Substitutions in a nanobody against an Akkermansia flavodoxin-like protein

The target was a flavodoxin-like domain-containing protein from Akkermansia: MEITIIYGTETGNSESLAQDARAKLTKLGHQAKVVDMEGMTVEQLKNAGTLLVITSTWGDGEPPTNAEALHQELKDSSEDLSEVSYAVFALGDEFYENFCQAGKDFDSFLECLKAQRLLPVVLSNGDHDDTFPEWVDAIAEKLS

The starting nanobody, numbered sequentially along its chain, was: EVQLVESGGGLVQAGGSLRLSCVASGIDISLIQMAWYRQPPGNERDWVATILAGLTLYADSVKGRFTVSRDNAKNTLYLQMNSLEPEDTATYYCWDAYHGIWGQGTLVTVSS

Folding the sequences together gives this model.
């Protein structure tokens, strides 16, 4: 199955998780690729197939720097993403206000553009080393 | 106002079972991410299990022994713990990820 994995990161954690997901999903026979959100547009998302979104949150609930343009474009878009299936994994820390807000935003924006939610948004709390592998397994099960 | 109240903890021998309950008020737990965490004595809080609509996730250390579930009519989250080991000794907390609310915890002690 064709899978596009996009990541929003400030420190590299989301990118590292995205590469781990690609490796596992490729081993299971899927066509998975990792794409930096900085180079992604909403037009390009229309052909994503299954879209996996992995992102942290920074500032006062703002997306990471590499995710800002896509975040804004999704918010303002009227594109039809009804042929896209998606799931969001959010990296968060409960000690900051606006816990996992960027991930929640991506989940909501994609739903508003008619994308098909594969799993509810998963909000991690500084424990992504433990929760993320389980999320990838759940994705793989859902796609089988 | 959101409140989470855990119960069901106690002293149990290794190999035994317990079921923890987390009664929620002020929210509908069927609509949000809920989780169980545990804090062993003198240690940091560790993730145990997560439940969403249509999804359950478990830490490797508890897979096959613990089951998270909910009863929507009672707005109650459960953690069924089987084949308990002394390493499972901890205070167990339920957590509402959406509102950032923790329960007060319930102590589970597993003796050898």
């Amino acid at each position: 199955m064709e899978i596009t994995i996009i990541y929003g990161t400030e420190t590299g954690n989301s990118e590292s998780l995205a590469q781990d997901a690609r490796a596992k999903l490729t081993k299971l026979g899927h066509q998975a690729k990792v794409v930096d959100m900085e180079g992604m547009t909403v037009e390009q998302l229309k052909n994503a197939g299954t879209l996996l979104v992995i992102t942290s949150t920074w500032g006062d609930g703002e997306p990471p720097t590499n995710a800002e343009a896509l975040h804004q474009e999704l918010k303002d878009s009227s594109e039809d993403l009804s042929e896209v299936s998606y799931a969001v994994f959010a990296l968060g820390d409960e000690f900051y206000e606006n816990f996992c807000q960027a991930g929640k935003d991506f989940d909501s924006f994609l739903e508003c553009l008619k994308a098909q939610r594969l799993l509810p948004v998963v909000l991690s709390n500084g424990d992504h080393d433990d929760t993320f592998p389980e999320w990838v397994d759940a994705i793989a099960e859902k796609l089988s | 106002e959101v409140q989470l109240v855990e119960s069901g903890g106690g002293l149990v021998q290794a190999g035994g079972s317990l079921r923890l309950s987390c009664v929620a008020s002020g929210i509908d737990i069927s609509l949000i991410q809920m989780a169980w965490y545990r804090q062993p004595p003198g240690n940091e809080r560790d993730w145990v299990a997560t439940i969403l609509a249509g999804l359950t996730l478990y830490a490797d250390s508890v897979k096959g022994r613990f089951t998270v579930s909910r009863d929507n009519a009672k707005n109650t989250l459960y953690l069924q713990m089987n084949s308990l080991e002394p390493e499972d000794t901890a205070t167990y907390y339920c957590w509402d990820a959406y509102h950032g609310i923790w329960g007060q915890g319930t102590l589970v002690t597993v003796s050898s």

All structures and binding outcomes here were computed, and none was measured.

With L57H, predicted affinity fell below that of the starting design. Leu57, in the binder's CDR2, had rested against target Glu134. Histidine hydrogen-bonded to that glutamate and reached Thr131 on the same helix, but the nanobody shifted. Its Tyr37 traded target Asp127 for Glu94, its Leu52 picked up Val122, and its Trp47 left Asp127 and Asp130. The rearrangement probably cost more than the new bond returned.

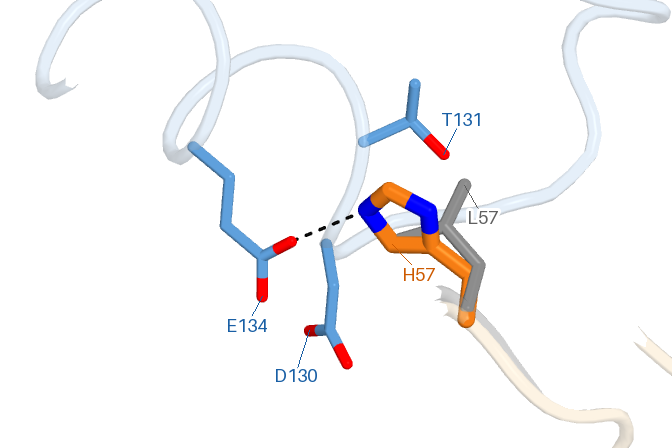
L57H is shown with the old binder laid onto the new pose, the old side chain gray, the new one orange, and target Asp130, Thr131 and Glu134 blue. Throughout, dashed lines are the polar contacts of just the one model drawn; the text follows the consensus of the predictions, so the two can differ.

The Y58L variant kept roughly the same predicted affinity. At this CDR2 position, tyrosine and leucine both only grazed target Glu134. Binder Ala97 lost its contact with target Leu123, at no evident cost.

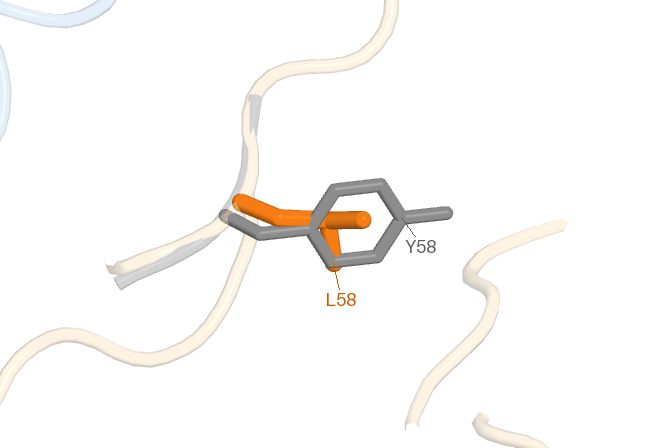
Y58L is shown with no target residue near enough to draw.

Following L52R, the nanobody was predicted to bind far more weakly. Leu52, in CDR2, had sat against target Pro120, whereas the arginine variant could not be placed reliably. A long, charged side chain presumably suited this nonpolar contact poorly.

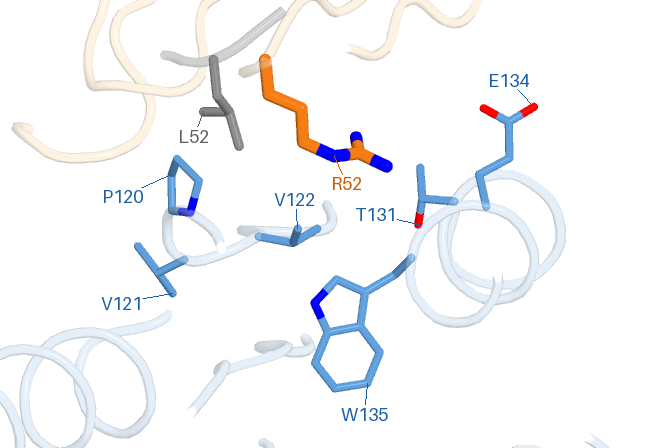
L52R is shown near target Pro120, Val122, Glu134 and Trp135.

Y58S left the modelled grip about as it was. Serine, like tyrosine, made only glancing contact with target Glu134, suggesting that the aromatic ring had contributed little.

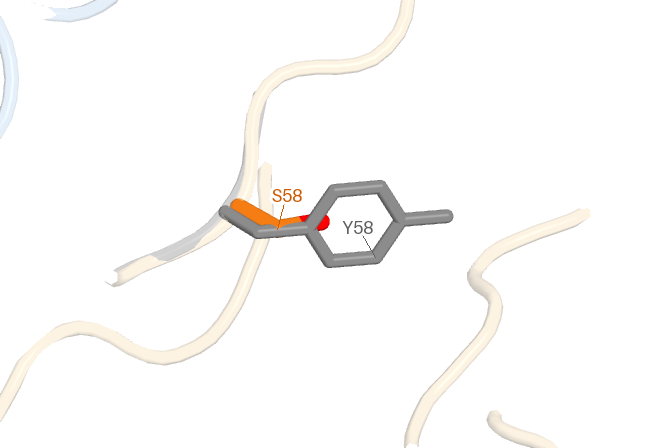
Y58S appears in close-up, with no target residue in range.

Y58N made no appreciable difference to predicted binding. The asparagine also stayed at the fringe of target Glu134, and its amide found no hydrogen-bonding partner across the interface.

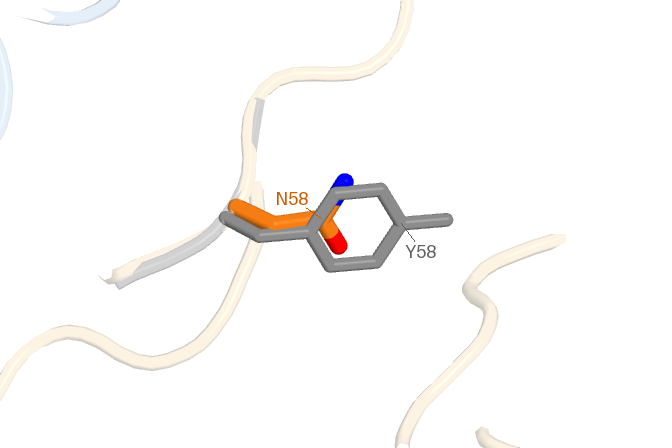
Y58N is drawn without target residues, since none lies close enough.

With A53F, predicted affinity dropped relative to the best design so far, still the starting one. Ala53, in CDR2, had just brushed target Pro120, and phenylalanine did no more despite its bulk. The contacts did not explain the loss.

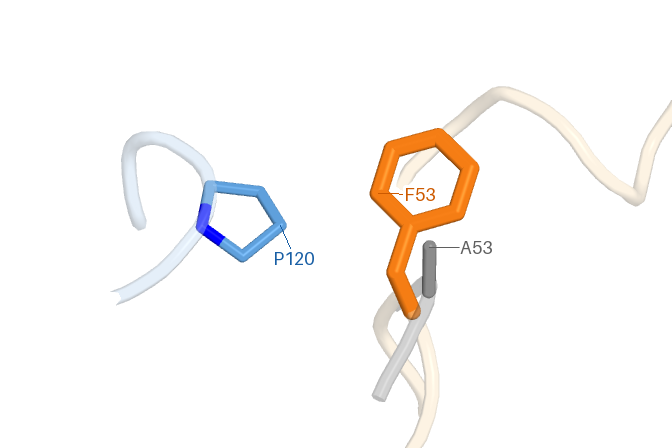
A53F is shown beside target Pro120.

The L55Y variant lost predicted affinity. Leu55, in CDR2, had leaned on Leu119 in a target loop. Tyrosine kept that contact and hydrogen-bonded to Lys142 on a target helix, but binder Trp47 came away from target Asp127. Accommodating the ring may have disturbed the fit elsewhere, and a hydrogen bond to an exposed lysine often buys little.

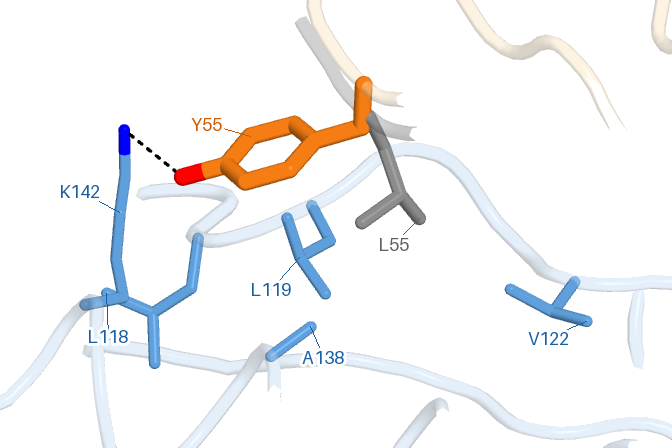
L55Y is shown with target Leu119, Ala138 and Lys142.

After L55H, the nanobody was expected to bind more weakly. Histidine likewise spanned target Leu119 and Lys142, though without the hydrogen bond. Binder Leu52 gained target Val122, while binder Trp47 again lost Asp127. The shared pattern suggested that a rigid ring was awkward at position 55.

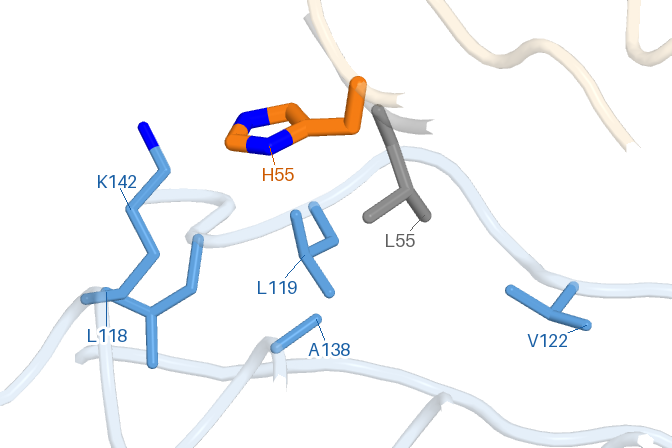
L55H is shown among target Leu119, Val122, Ala138 and Lys142.

A53R loosened the predicted grip on the target. Arginine engaged target Pro120 no better than alanine had, and the nanobody moved, taking its Trp47 off target Asp127, Asp130 and Glu134. Together with the phenylalanine result, this suggested that position 53 tolerated bulk poorly, whether charged or not.

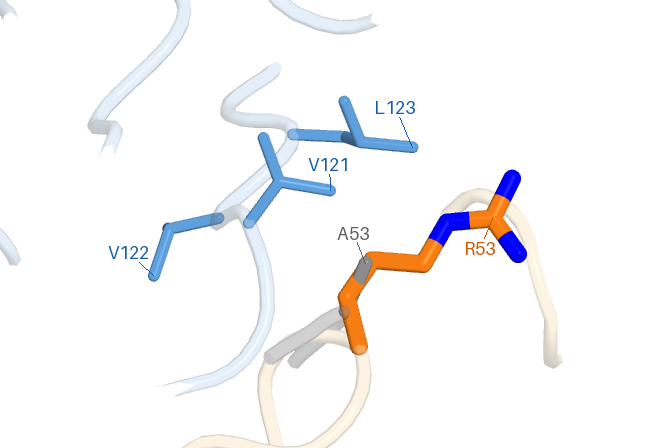
A53R is shown by target Val121, Val122 and Leu123, with the old binder laid onto the new pose.

Y58R left computed binding essentially unchanged. A positive charge might have paired with target Glu134, but the arginine only skimmed it, as the tyrosine had, and formed no salt bridge.

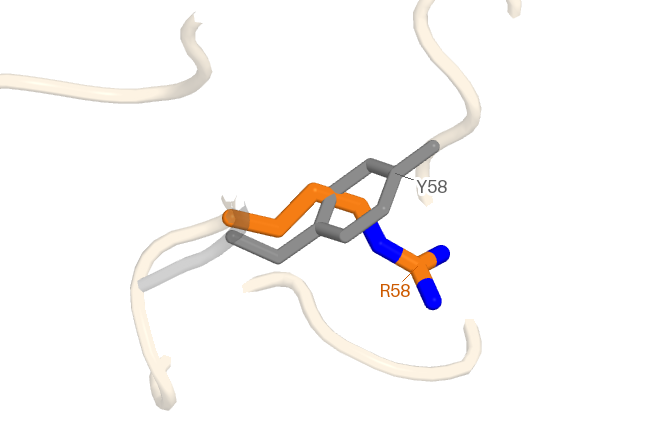
Y58R is shown with no target residue within drawing distance.

With Q33E, predicted affinity fell sharply. Gln33, in CDR1, had lain against Leu123 on a target strand and hydrogen-bonded to its backbone. The glutamate variant gave no trustworthy binding arrangement. Glutamate has nearly the same shape but is charged and lacks the amide's hydrogen-bond donor, so either the charge or the loss of that bond was the likely cause.

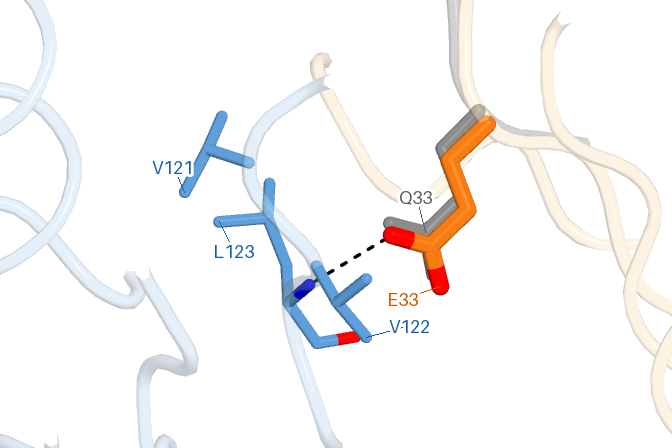
Q33E is shown alongside target Val121, Val122 and Leu123.

The L55Q variant held its predicted affinity, and the starting design remained the best so far. Glutamine preserved leucine's contact with target Leu119 and added Ala138, while binder Leu52 reached target Val122. A flexible polar chain was apparently acceptable where rings were not, although the added contacts brought no clear benefit.

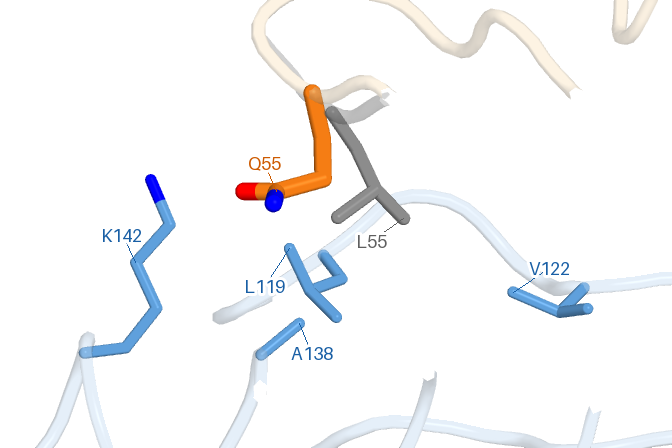
L55Q is shown with target Leu119, Val122, Ala138 and Lys142.

Following Q33W, binding was predicted to be much weaker, and the nanobody could not be positioned with confidence. The large indole probably could not reproduce glutamine's close approach to the backbone of target Leu123. Position 33 seemed sensitive to size as well as chemistry.

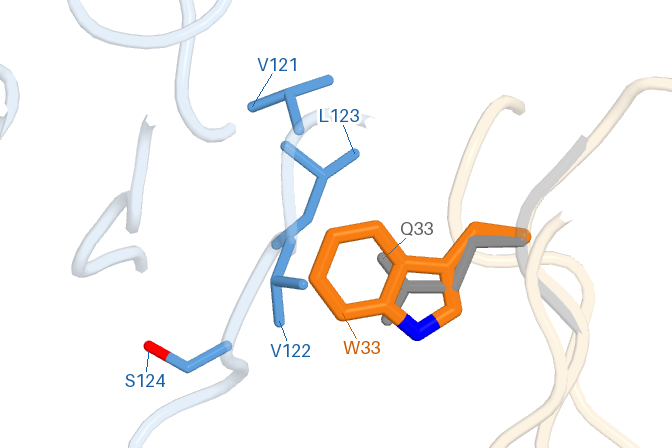
Q33W is laid onto the earlier design's pose, beside target Val121, Val122, Leu123 and Ser124.

W95S slackened the modelled hold on the target. Trp95, in CDR3, had lain against target Phe99 and Asn125, whereas serine made no lasting contact. Binder Trp47 also lost target Asp127, and binder Ala97 lost Leu123. The indole's broad surface likely provided packing that a short polar side chain could not replace.

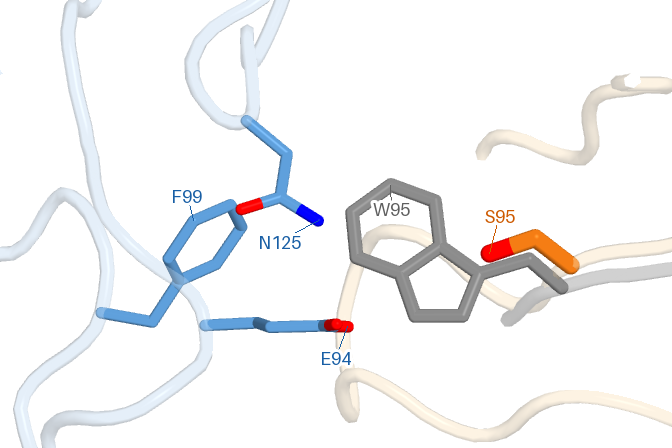
W95S is shown with target Glu94, Phe99 and Asn125.

Y98D strengthened predicted binding and was carried forward in the best design so far. Tyr98, in CDR3, had only brushed target Lys104. Aspartate lay at the margins of both Lys104 and Leu123, and binder Leu52 gained target Val122. Attraction to the lysine's positive charge may have helped, although no salt bridge appeared. The Val122 contact had also turned up in neutral and weaker variants, so it was not a sufficient explanation.

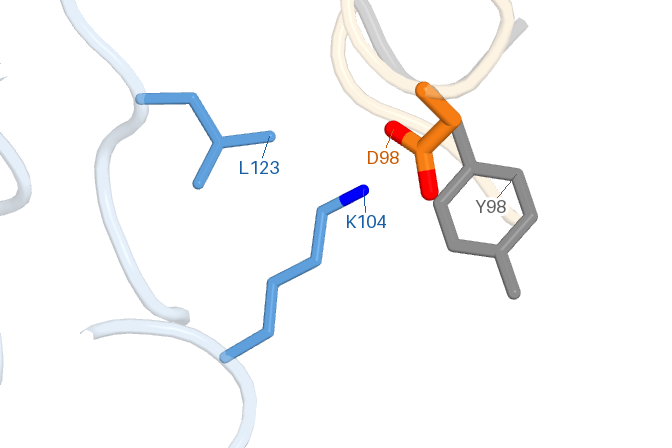
Y98D is shown near target Lys104 and Leu123.

With L55A added to Y98D, predicted affinity improved, and this variant became the best design so far. Alanine gave up most of leucine's contact with target Leu119, so no new interaction accounted for the gain. Across the variants at position 55, rings had hurt, glutamine had been neutral and alanine helped. Less bulk may have let the neighboring residues settle more comfortably, though only alanine was tried alongside Asp98.

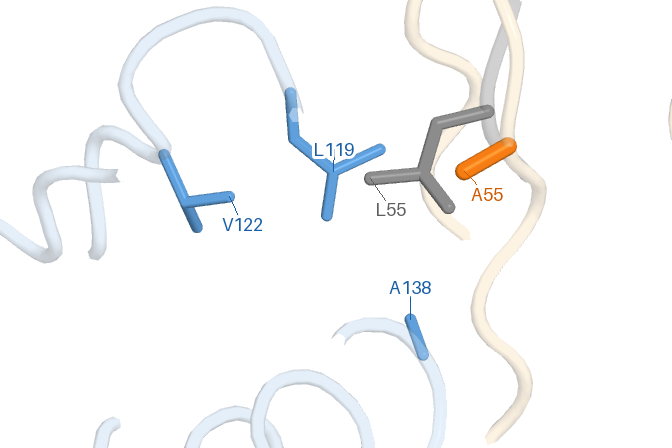
L55A is shown with target Leu119, Val122 and Ala138.

The L52N variant, built on Y98D+L55A, suffered a large loss of predicted affinity. Binder Leu52 had by then covered both Pro120 and Val122 of the target, and with asparagine no dependable complex emerged. Since asparagine is close to leucine in size, this result and the arginine one pointed to a need for nonpolar character here.

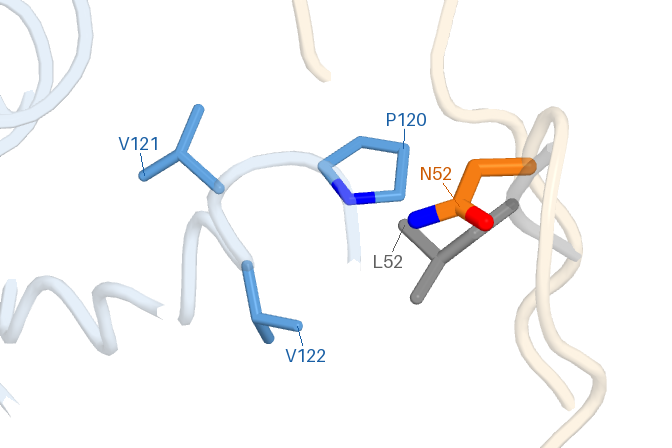
L52N is laid onto the earlier design's pose, next to target Pro120, Val121 and Val122.

The best design overall was Y98D+L55A. It was predicted to bind far better than the starting nanobody, and its interface was modelled with moderate confidence.

Its sequence was: EVQLVESGGGLVQAGGSLRLSCVASGIDISLIQMAWYRQPPGNERDWVATILAGATLYADSVKGRFTVSRDNAKNTLYLQMNSLEPEDTATYYCWDADHGIWGQGTLVTVSS

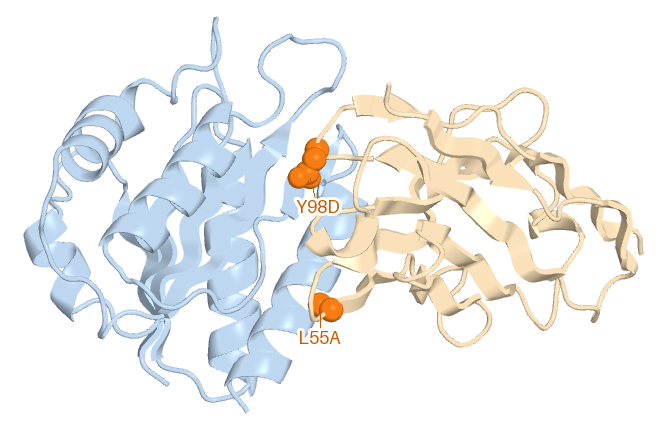
The whole final complex is shown with the target pale blue, the binder pale orange, and the Y98D and L55A side chains as orange spheres.

Taken together, the predictions favored a binder anchored on the target's stretch from Pro120 to Leu123, with a nonpolar Leu52 against Pro120 and Val122 and the neutral amide of Gln33 bonded to the Leu123 backbone. They also favored a large aromatic at binder position 95, against target Phe99 and Asn125, and leucine over histidine at 57, against Glu134. The nanobody's framework supplied further contacts, although no substitution tested them: Trp47 lay across target Asp127, Asp130, Thr131 and Glu134, Tyr37 and Trp102 hydrogen-bonded to target Asp127 and Glu94 respectively, and Lys63 formed a salt bridge with Glu134, close to the like charge of binder Asp60.

At the edges, the predictions favored small side chains at binder positions 53 and 55 and an aspartate at 98 near target Lys104, while position 58 accepted everything tried. They argued against polar or charged residues at 52, an acid or a bulky ring at 33, large side chains at 53, rings at 55 and a small polar residue at 95. They also gave no reward for a new hydrogen bond when it came with lost contacts at binder Trp47.